# Remodelling a nanobody's interface with CheW

A glutamine stood out on this face of the chemotaxis protein CheW, from an unclassified Spirochaetota bacterium. It sat on a strand, hydrogen-bonded to both CDR1 and CDR3 of the starting nanobody.

Target: MLEEYNQDSAQYLSFYLAGKLFAFDVLKTREVLQYTNITPIPCTPPYVVGVLNLRGNVVTVMDLRVKFGLGDVSITDDTAIIIVEVNYEDEITVVGALVDGVKGVMRFEKDQIEPPPKIGMKLSADLINGIGKLDGNFVVMLNVDRVFSEEDLSFAKETLISHGEVFLDSASETVA

Starting nanobody: EVQLVESGGGLVQAGGSLRLSCVASGIPIVLYELAWYRQPPGNERDWVATIHLNKIKYADSVKGRFTVSRDNAKNTLYLQMNSLEPEDTATYYCWDNENEIWGQGTLVTVSS

Co-folded model of the target and the binder:
């Protein structure tokens, strides 16, 4: 008998980057926030937008357009932050992904998903679970656990827990 | 398996208030387009309100009297109904647009 993880269909939260559709597995997605106040942190990689306070928890936000080399993002009423769970070596880290806009949940049957092409893509095939085809749209299905590198995850933690300080234990001093 | 279970219906006098709940299982409701519909006795189902991500829309007949909200921790969609009129008497249903799933409904009777 097939396990839940091997069902005939899967649901993905689709979103736009530079006019193209990408998606994250719904099971890796906690919520979607409308873009609002992000506290920038100086001396960070260009794709690190900053941090936000999500119900008392500090979440690092990364700009996927910049990370994938797709250029800078103009902030609009459609700009959104997708909160995702990244699993690396049995450890879960919550990060925010800044995107141009969210289309919504899409369901793909097994036969609507093709393997990533071996050539012709700037984005590494290792970051892609597949290419979805639905209603005339091609959707790049990203692997949440691979899109954010070990360095990205370590950087997010180190930025919040700096020298000699347990930043999270004194978060009330920085929450505002 | 996706399920939606409504509750909170009952008998209420005109001018009163009632809060309906729709508890979802199998989906995180915050990501999905959900709606409230109602079916008056002997009539078709009418749209009441829709919530999708950060946008909420209401039917003109309920605007200003009904309020939709979510509690993501409880995975529950709410419909707060104020200033109820006998015309609001109906079975109220929760709808998941992406999975095309209805709840079983909860009856609201507004007496004069």
């Amino acid at each position: 008998m097939l396990e839940e993880y091997n069902q005939d269909s899967a649901q993905y939260l689709s979103f736009y980057l530079a006019g193209k559709l990408f998606a994250f597995d719904v099971l890796k997605t906690r919520e979607v926030l409308q873009y609002t106040n992000i506290t920038p942190i100086p001396c960070t990689p260009p794709y690190v937008v900053g941090v936000l306070n999500l119900r008392g928890n500090v979440v690092t936000v990364m700009d996927l357009r910049v990370k994938f080399g797709l250029g800078d993002v103009s902030i609009t009423d459609d700009t959104a932050i997708i909160i995702v769970e990244v699993n690396y070596e049995d450890e879960i880290t919550v990060v925010g992904a800044l995107v141009d806009g969210v289309k919504g949940v899409m369901r793909f049957e097994k036969d609507q998903i093709e393997p990533p092409p071996k050539i012709g893509m700037k984005l590494s095939a290792d970051l892609i679970n597949g290419i979805g085809k639905l209603d005339g749209n091609f959707v790049v299905m990203l692997n949440v656990d691979r899109v954010f590198s070990e360095e990205d995850l370590s950087f997010a933690k180190e930025t919040l827990i700096s020298h000699g300080e347990v930043f999270l234990d004194s978060a009330s001093e920085t929450v505002a | 398996e996706v399920q939606l279970v409504e509750s909170g219906g009952g008998l209420v006098q005109a001018g009163g208030s009632l809060r309906l709940s729709c508890v979802a299982s199998g989906i995180p409701i915050v990501l999905y387009e959900l709606a409230w519909y109602r079916q008056p006795p002997g009539n078709e189902r009418d749209w009441v309100a829709t919530i999708h991500l950060n946008k909420i829309k209401y039917a003109d007949s309920v605007k200003g009297r009904f309020t939709v909200s979510r509690d993501n921790a409880k995975n529950t969609l709410y419909l707060q109904m104020n200033s109820l009129e006998p015309e609001d008497t109906a079975t109220y249903y929760c709808w998941d647009n992406e999975n095309e799933i209805w709840g079983q409904g909860t009856l609201v009777t507004v007496s004069s």

That residue was the target's Gln11, and nearby lay Val105, Arg107 and the stretch from Val26 to Gln34. Numbering is sequential along each chain, not by an antibody scheme. The structures were computed rather than measured, as was every judgement that binding rose, fell or held. Each variant was made from, and compared with, the best design so far, called the template.

## 1. p.Asn54Glu

Asn54, in the binder's CDR2, only grazed the target's Gln34. The glutamate variant was predicted to be a weaker binder. It could not be placed reliably, so any explanation is tentative, but the target's nearby Asp77 may have disfavored a negative charge.

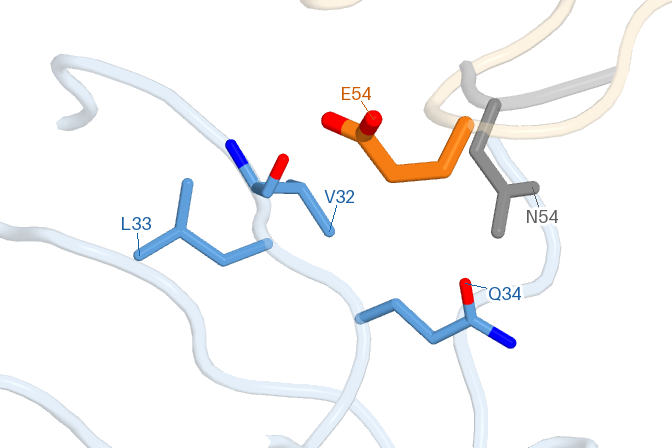
The p.Asn54Glu site beside the target's Val32, Leu33 and Gln34, with the old side chain gray, the new one orange and target residues blue. Only one of the repeated predictions is pictured each time, with dashes for its possible hydrogen bonds; only those that persist from model to model count as bonds in the text.

## 2. p.Pro28Lys

Pro28, in CDR1, rested against the target's helical Val26. Lysine greatly improved predicted binding and entered the template. It hydrogen-bonded to the backbone of the target's Thr29 and lay along Arg30, probably benefiting from a reach and a donor group that proline lacks.

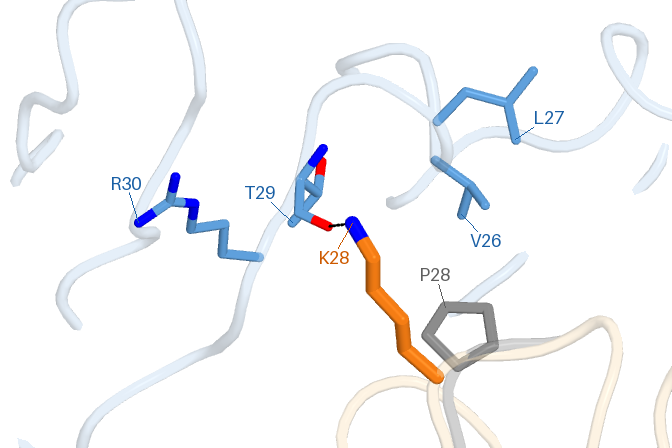
The p.Pro28Lys site with the target's Val26, Thr29 and Arg30.

## 3. p.Lys28Asn

The binder's Lys28 engaged the target's Thr29 backbone and Arg30. In the asparagine variant, the modelled interaction was weakened. Asn28 hydrogen-bonded to both backbones but no longer packed against Arg30, and the binder's Glu98 lost a bond to the target's Arg107 backbone. Lysine's length apparently mattered too.

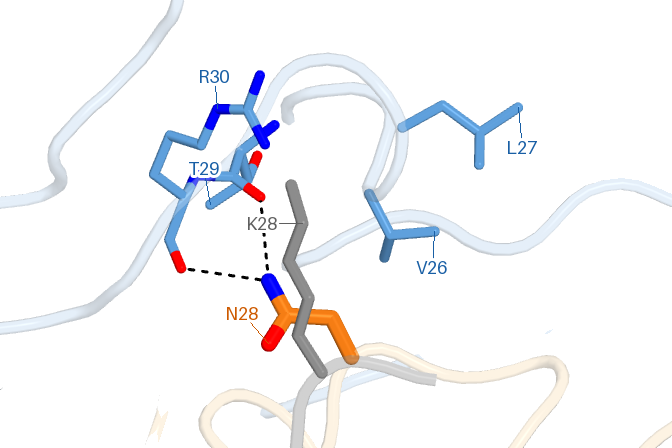
The p.Lys28Asn site with the target's Thr29 and Arg30.

## 4. p.Val30Asn

Val30, in CDR1, leaned on the target's Glu31. Adding asparagine was expected to make binding tighter, and the template adopted it. Asn30 hydrogen-bonded to the target's Val32 backbone, while the binder's Leu31 gained contact with Val32. An amide probably suited this strand's available backbone better than valine's methyl groups.

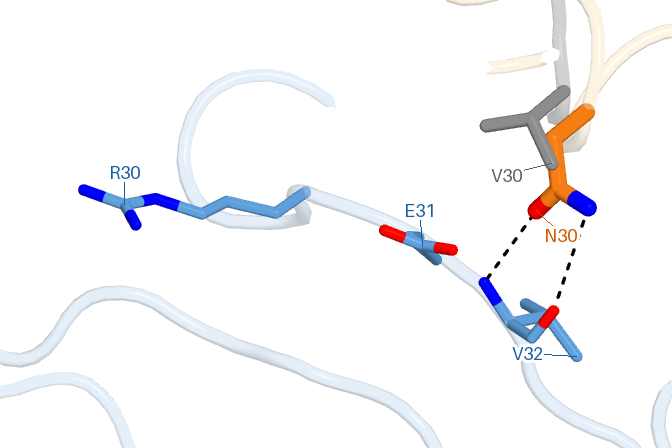
The p.Val30Asn site with the target's Glu31 and Val32.

## 5. p.Lys28Trp + p.Leu31Arg

In CDR1, Lys28 held the target's Thr29 and Arg30, while Leu31 nestled against Thr29, Glu31 and Val32. The computed call for the pair was a large loss, with no dependable binding geometry. Bulk at 28 or charge at 31 could have been responsible.

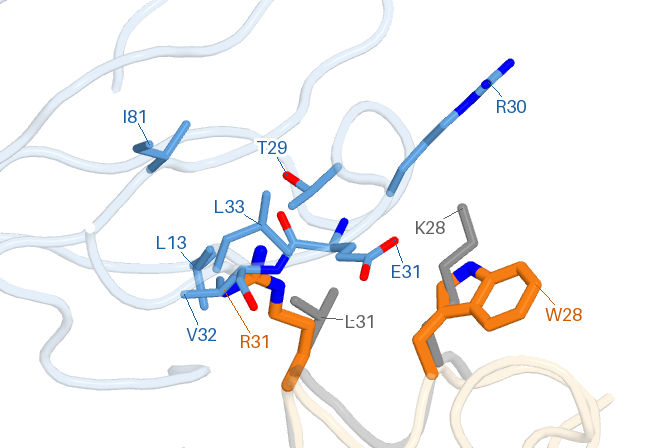
The p.Lys28Trp + p.Leu31Arg variant laid onto the template's pose, near the target's Thr29, Arg30, Glu31 and Val32.

## 6. p.Tyr32Asn + p.Leu53Phe

Tyr32, in CDR1, hydrogen-bonded to the target's Gln11 and covered Val26 and Val105; Leu53, in CDR2, met Val102. Once both were replaced, the predicted interaction weakened. The binder shifted, Asn32 keeping only Val105 while Phe53 reached Leu13, Val32 and Val102. Losing the tyrosine ring was a plausible cause, though neither replacement was tested alone.

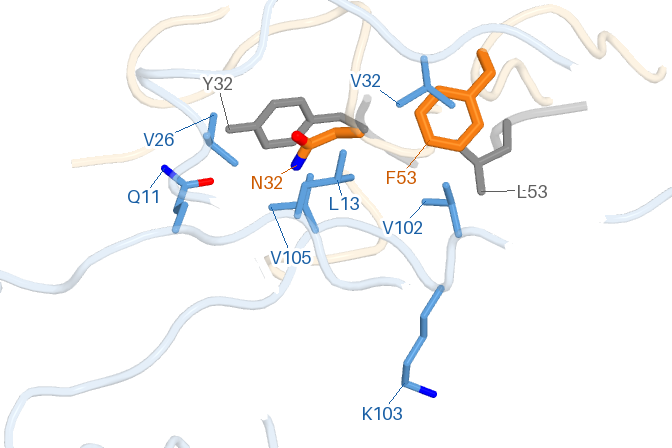
The p.Tyr32Asn + p.Leu53Phe sites with the target's Gln11, Leu13, Val102 and Val105.

## 7. p.Asn54Asp + p.Asn99Tyr

The binder's Asn54 skimmed the target's Gln34 and Asp77, and Asn99, in CDR3, hydrogen-bonded to Gln11 and Arg107. This variant was modelled as a weaker binder. Asp54 stayed peripheral, while Tyr99 kept the bond to Gln11 but not to Arg107. Either the broken bridge or an acid near Asp77 might explain the result.

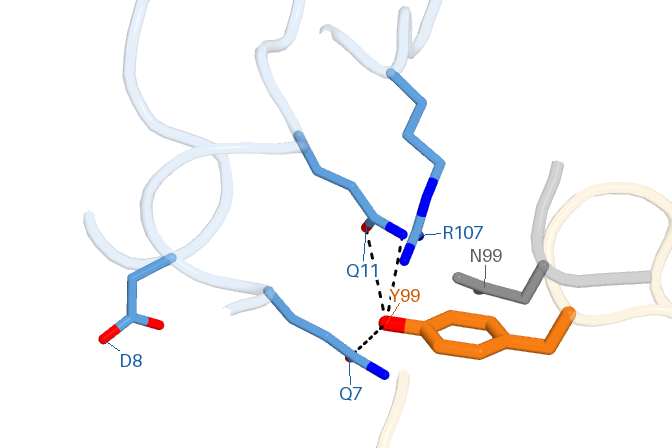
The p.Asn99Tyr site with the target's Gln11 and Arg107.

## 8. p.Leu31Ile

The binder's Leu31 sat against the target's Thr29, Glu31 and Val32. Isoleucine weakened predicted binding. It traded Val32 for Leu13, and the binder's Glu98 lost its Arg107 backbone bond. Branching close to the main chain may have fitted this spot poorly.

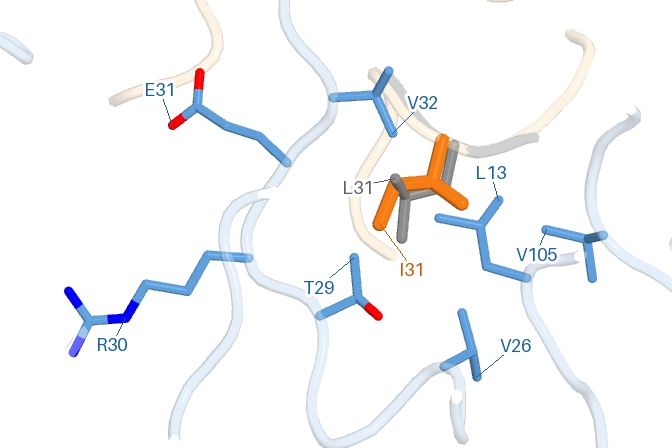
The p.Leu31Ile site with the target's Leu13, Thr29, Glu31 and Val32.

## 9. p.His52Thr

His52, in CDR2, brushed the target's Lys103 and Gly104. In the threonine variant, the computed interaction was weakened. Thr52 made no lasting contact, perhaps being too short to reach that strand.

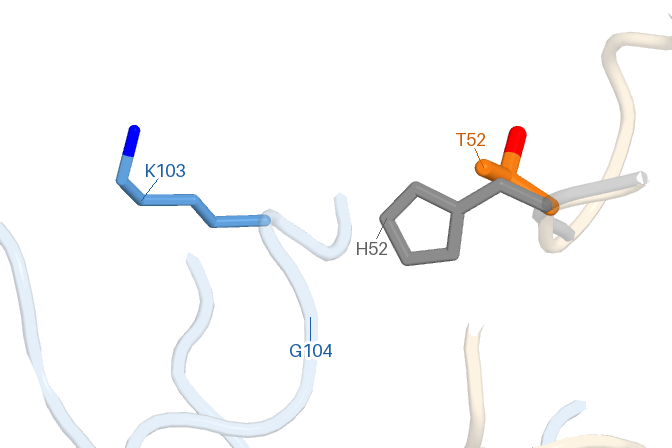
The p.His52Thr site with the target's Lys103 and Gly104.

## 10. p.His52Lys

Lysine next replaced the binder's His52, at the fringe of the target's Lys103 and Gly104. It was expected to leave binding about the same, and histidine stayed. Lys52 kept both light contacts, suggesting that a long polar side chain sufficed. The binder's Glu98 lost its Arg107 backbone bond without evident cost.

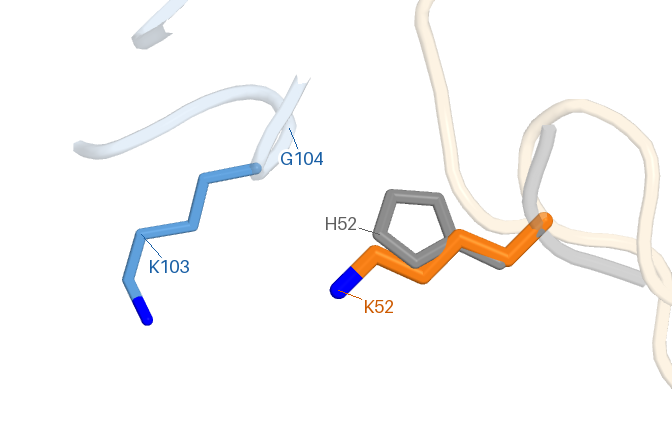
The p.His52Lys site with the target's Lys103 and Gly104.

## 11. p.Tyr32His

The binder's Tyr32 spanned the target's Gln11, Val26 and Val105. The predicted call for histidine was a large loss. His32 only skimmed Gln11 and Val105, and the binder shifted, its Lys55 forming a salt bridge with the target's Asp78. The smaller, more polar ring probably covered the valines poorly.

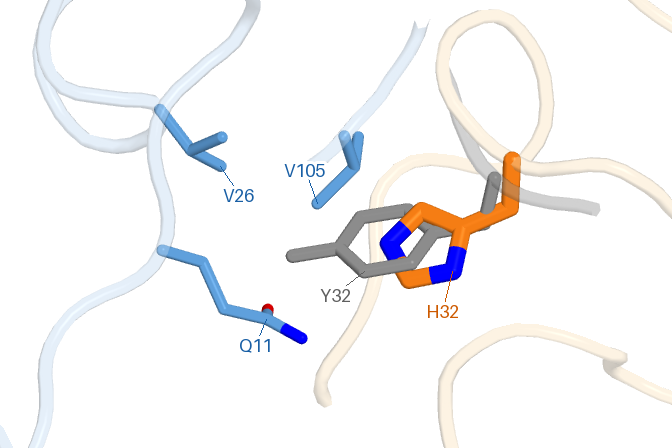
The p.Tyr32His site with the target's Gln11, Val26 and Val105.

## 12. p.Glu98Trp

Glu98, in CDR3, lay against the target's Val105 and Met106 and hydrogen-bonded to the Arg107 backbone. Once tryptophan was introduced, the modelled interaction weakened sharply. Trp98 touched all of these plus Gln11, but lacked the hydrogen bond, and the binder's Asn99 lost its own to Gln11. The indole may have crowded its neighbor.

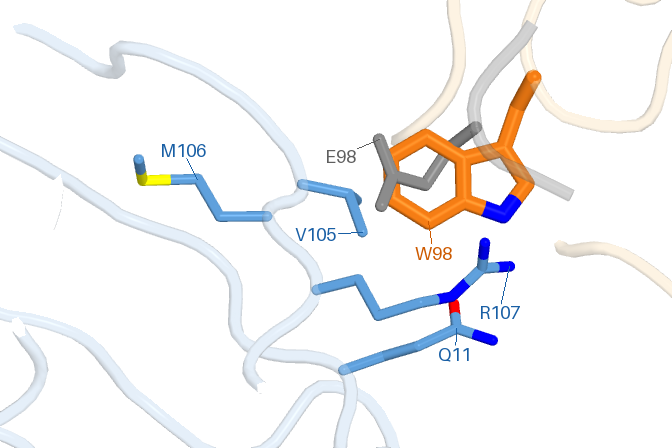
The p.Glu98Trp site with the target's Gln11, Val105, Met106 and Arg107.

## 13. p.His52Leu

The binder's His52 lightly touched the target's Lys103 and Gly104. The leucine variant was a weaker binder in the prediction. Leu52 grazed only Lys103, and a new salt bridge from the binder's Lys55 to the target's Asp78 did not compensate. Reach and polarity may both have mattered, though such faint contacts explain little.

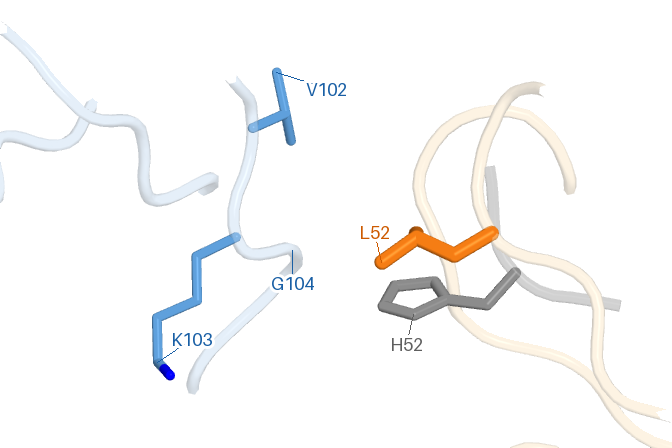
The p.His52Leu site with the target's Lys103 and Gly104.

## 14. p.Leu31Phe

The binder's Leu31 contacted the target's Thr29, Glu31 and Val32. Phenylalanine had essentially no effect on predicted binding and was not adopted. It kept those partners and added Leu13, Val26 and Val105, but the binder's Lys28 came off the target's Arg30, possibly cancelling any benefit.

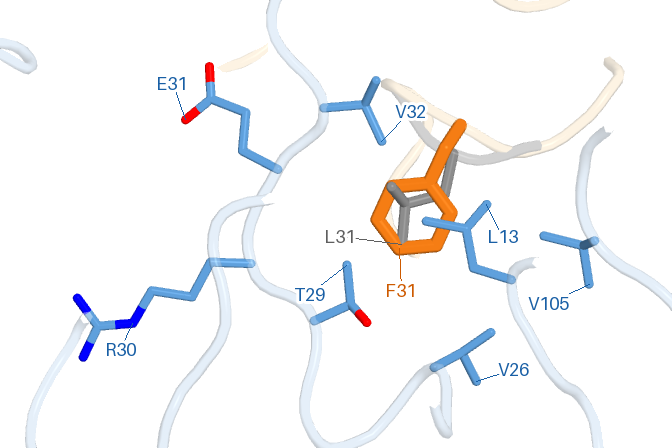
The p.Leu31Phe site with the target's Leu13, Val26, Val32 and Val105.

## 15. p.Tyr32Phe + p.Glu98Leu

The binder's Tyr32 hydrogen-bonded to the target's Gln11 and Glu98 to the Arg107 backbone, both also touching Val105. In this variant, the computed interaction was preserved, and the template stood. Phe32 kept the packing without the hydrogen bond. Leu98 lay against Gln11, Val105 and Arg107, bonding to Arg107 through its own backbone. The tyrosine hydroxyl seemed dispensable, unless leucine masked its loss.

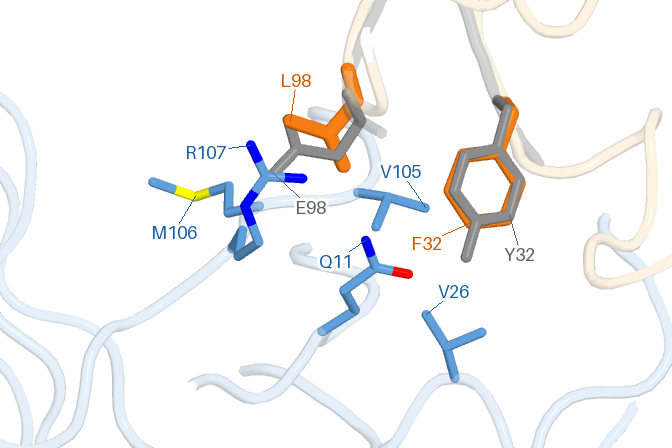
The p.Tyr32Phe + p.Glu98Leu sites with the target's Gln11, Val26, Val105 and Arg107.

## 16. p.Tyr32Trp + p.Glu98Leu

The binder's Tyr32 and Glu98 shared the target's Val105, flanked by Gln11 and Arg107. Adding tryptophan and leucine was expected to make binding much weaker. Neither touched Gln11, and the binder's Lys28 lost the target's Arg30. Since the previous variant also carried Leu98, the difference traced to Trp32, which was probably too bulky.

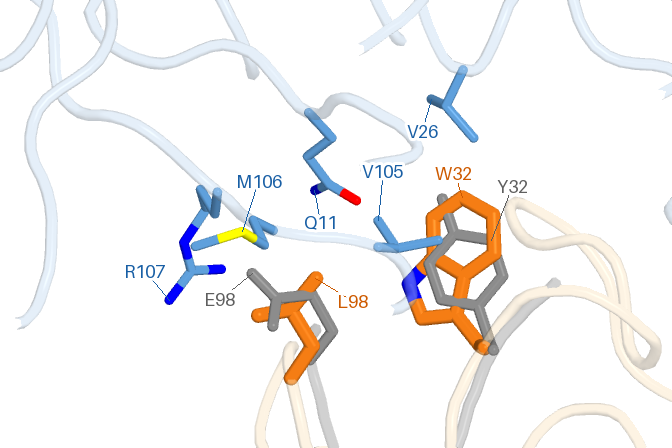
The p.Tyr32Trp + p.Glu98Leu sites with the target's Gln11, Val26, Val105 and Arg107.

## 17. p.Leu31Lys

The binder's Leu31 was tucked against the target's Thr29, Glu31 and Val32. The modelled call for lysine was a large loss, and the complex could not be placed with confidence. Despite the nearby Glu31, a positive charge seemed ill suited to this valine-rich patch, consistent with the arginine in variant 5.

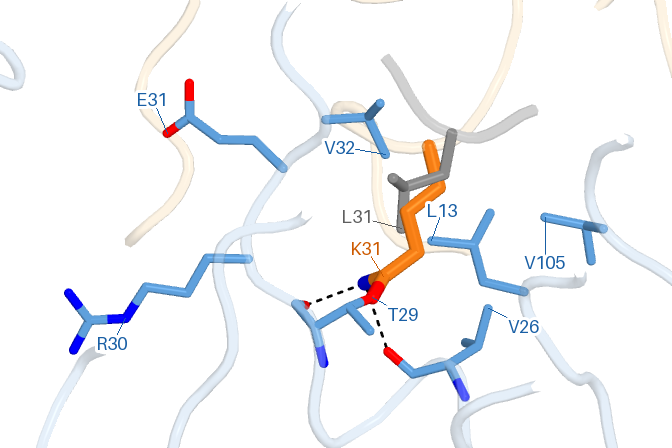
The p.Leu31Lys site with the target's Thr29, Glu31 and Val32.

## 18. p.Asn54His + p.Glu98Leu

The binder's Asn54 grazed the target's Gln34 and Asp77, while Glu98 engaged Val105, Met106 and Arg107. Once both were replaced, the predicted interaction strengthened, giving a new template. His54 settled against Gln34, and Leu98 against Gln11, Val105 and Arg107, with its backbone bonded to Arg107. Closer packing at either site may have helped; neither replacement was tested alone.

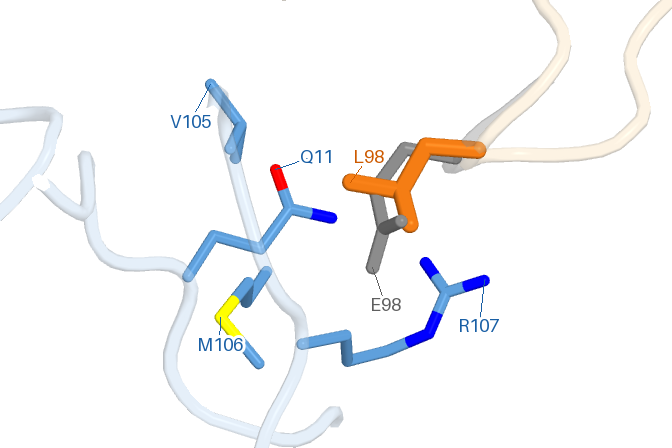
The p.Glu98Leu site with the target's Gln11, Val105 and Arg107.

## What the target favors

The best design carried p.Pro28Lys + p.Val30Asn + p.Asn54His + p.Glu98Leu. It had a confidently modelled interface and was predicted to bind far better than the starting nanobody.

Final nanobody: EVQLVESGGGLVQAGGSLRLSCVASGIKINLYELAWYRQPPGNERDWVATIHLHKIKYADSVKGRFTVSRDNAKNTLYLQMNSLEPEDTATYYCWDNLNEIWGQGTLVTVSS

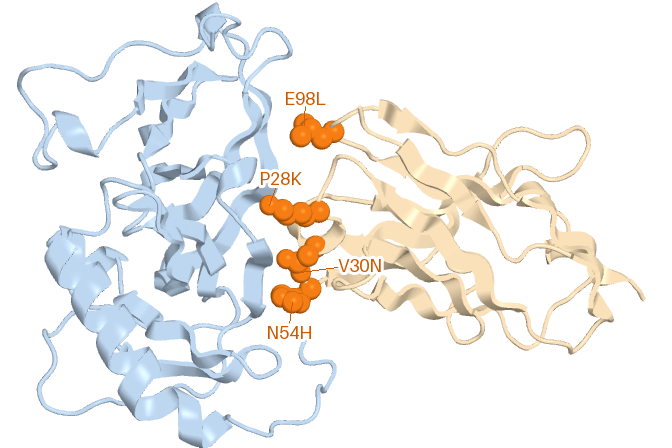
The final complex, with the target pale blue, the binder pale orange and side chains that differ from the start as orange spheres.

The predictions favored a CDR1 that hydrogen-bonded to the target's backbone, using a long lysine at 28 for Thr29 and asparagine at 30 for Val32. Beside these, they favored leucine or phenylalanine at binder position 31, and a six-membered aromatic ring at 32 over the target's Val26 and Val105.

In CDR2, the models preferred histidine or lysine at 52 and retained Leu53 against the target's Val32 and Val102. Histidine at 54, against Gln34, was favored together with leucine at 98 in CDR3, over Val105. Asn99 remained as the binder's bridge between the target's Gln11 and Arg107.

The predictions argued against positive charge or isoleucine at binder position 31, small polar residues at 32, threonine or leucine at 52, acids at 54, and tryptophan at 32 or 98. Touching more of the target was not enough: these models appeared to reward side chains that fitted without disturbing their neighbors' contacts.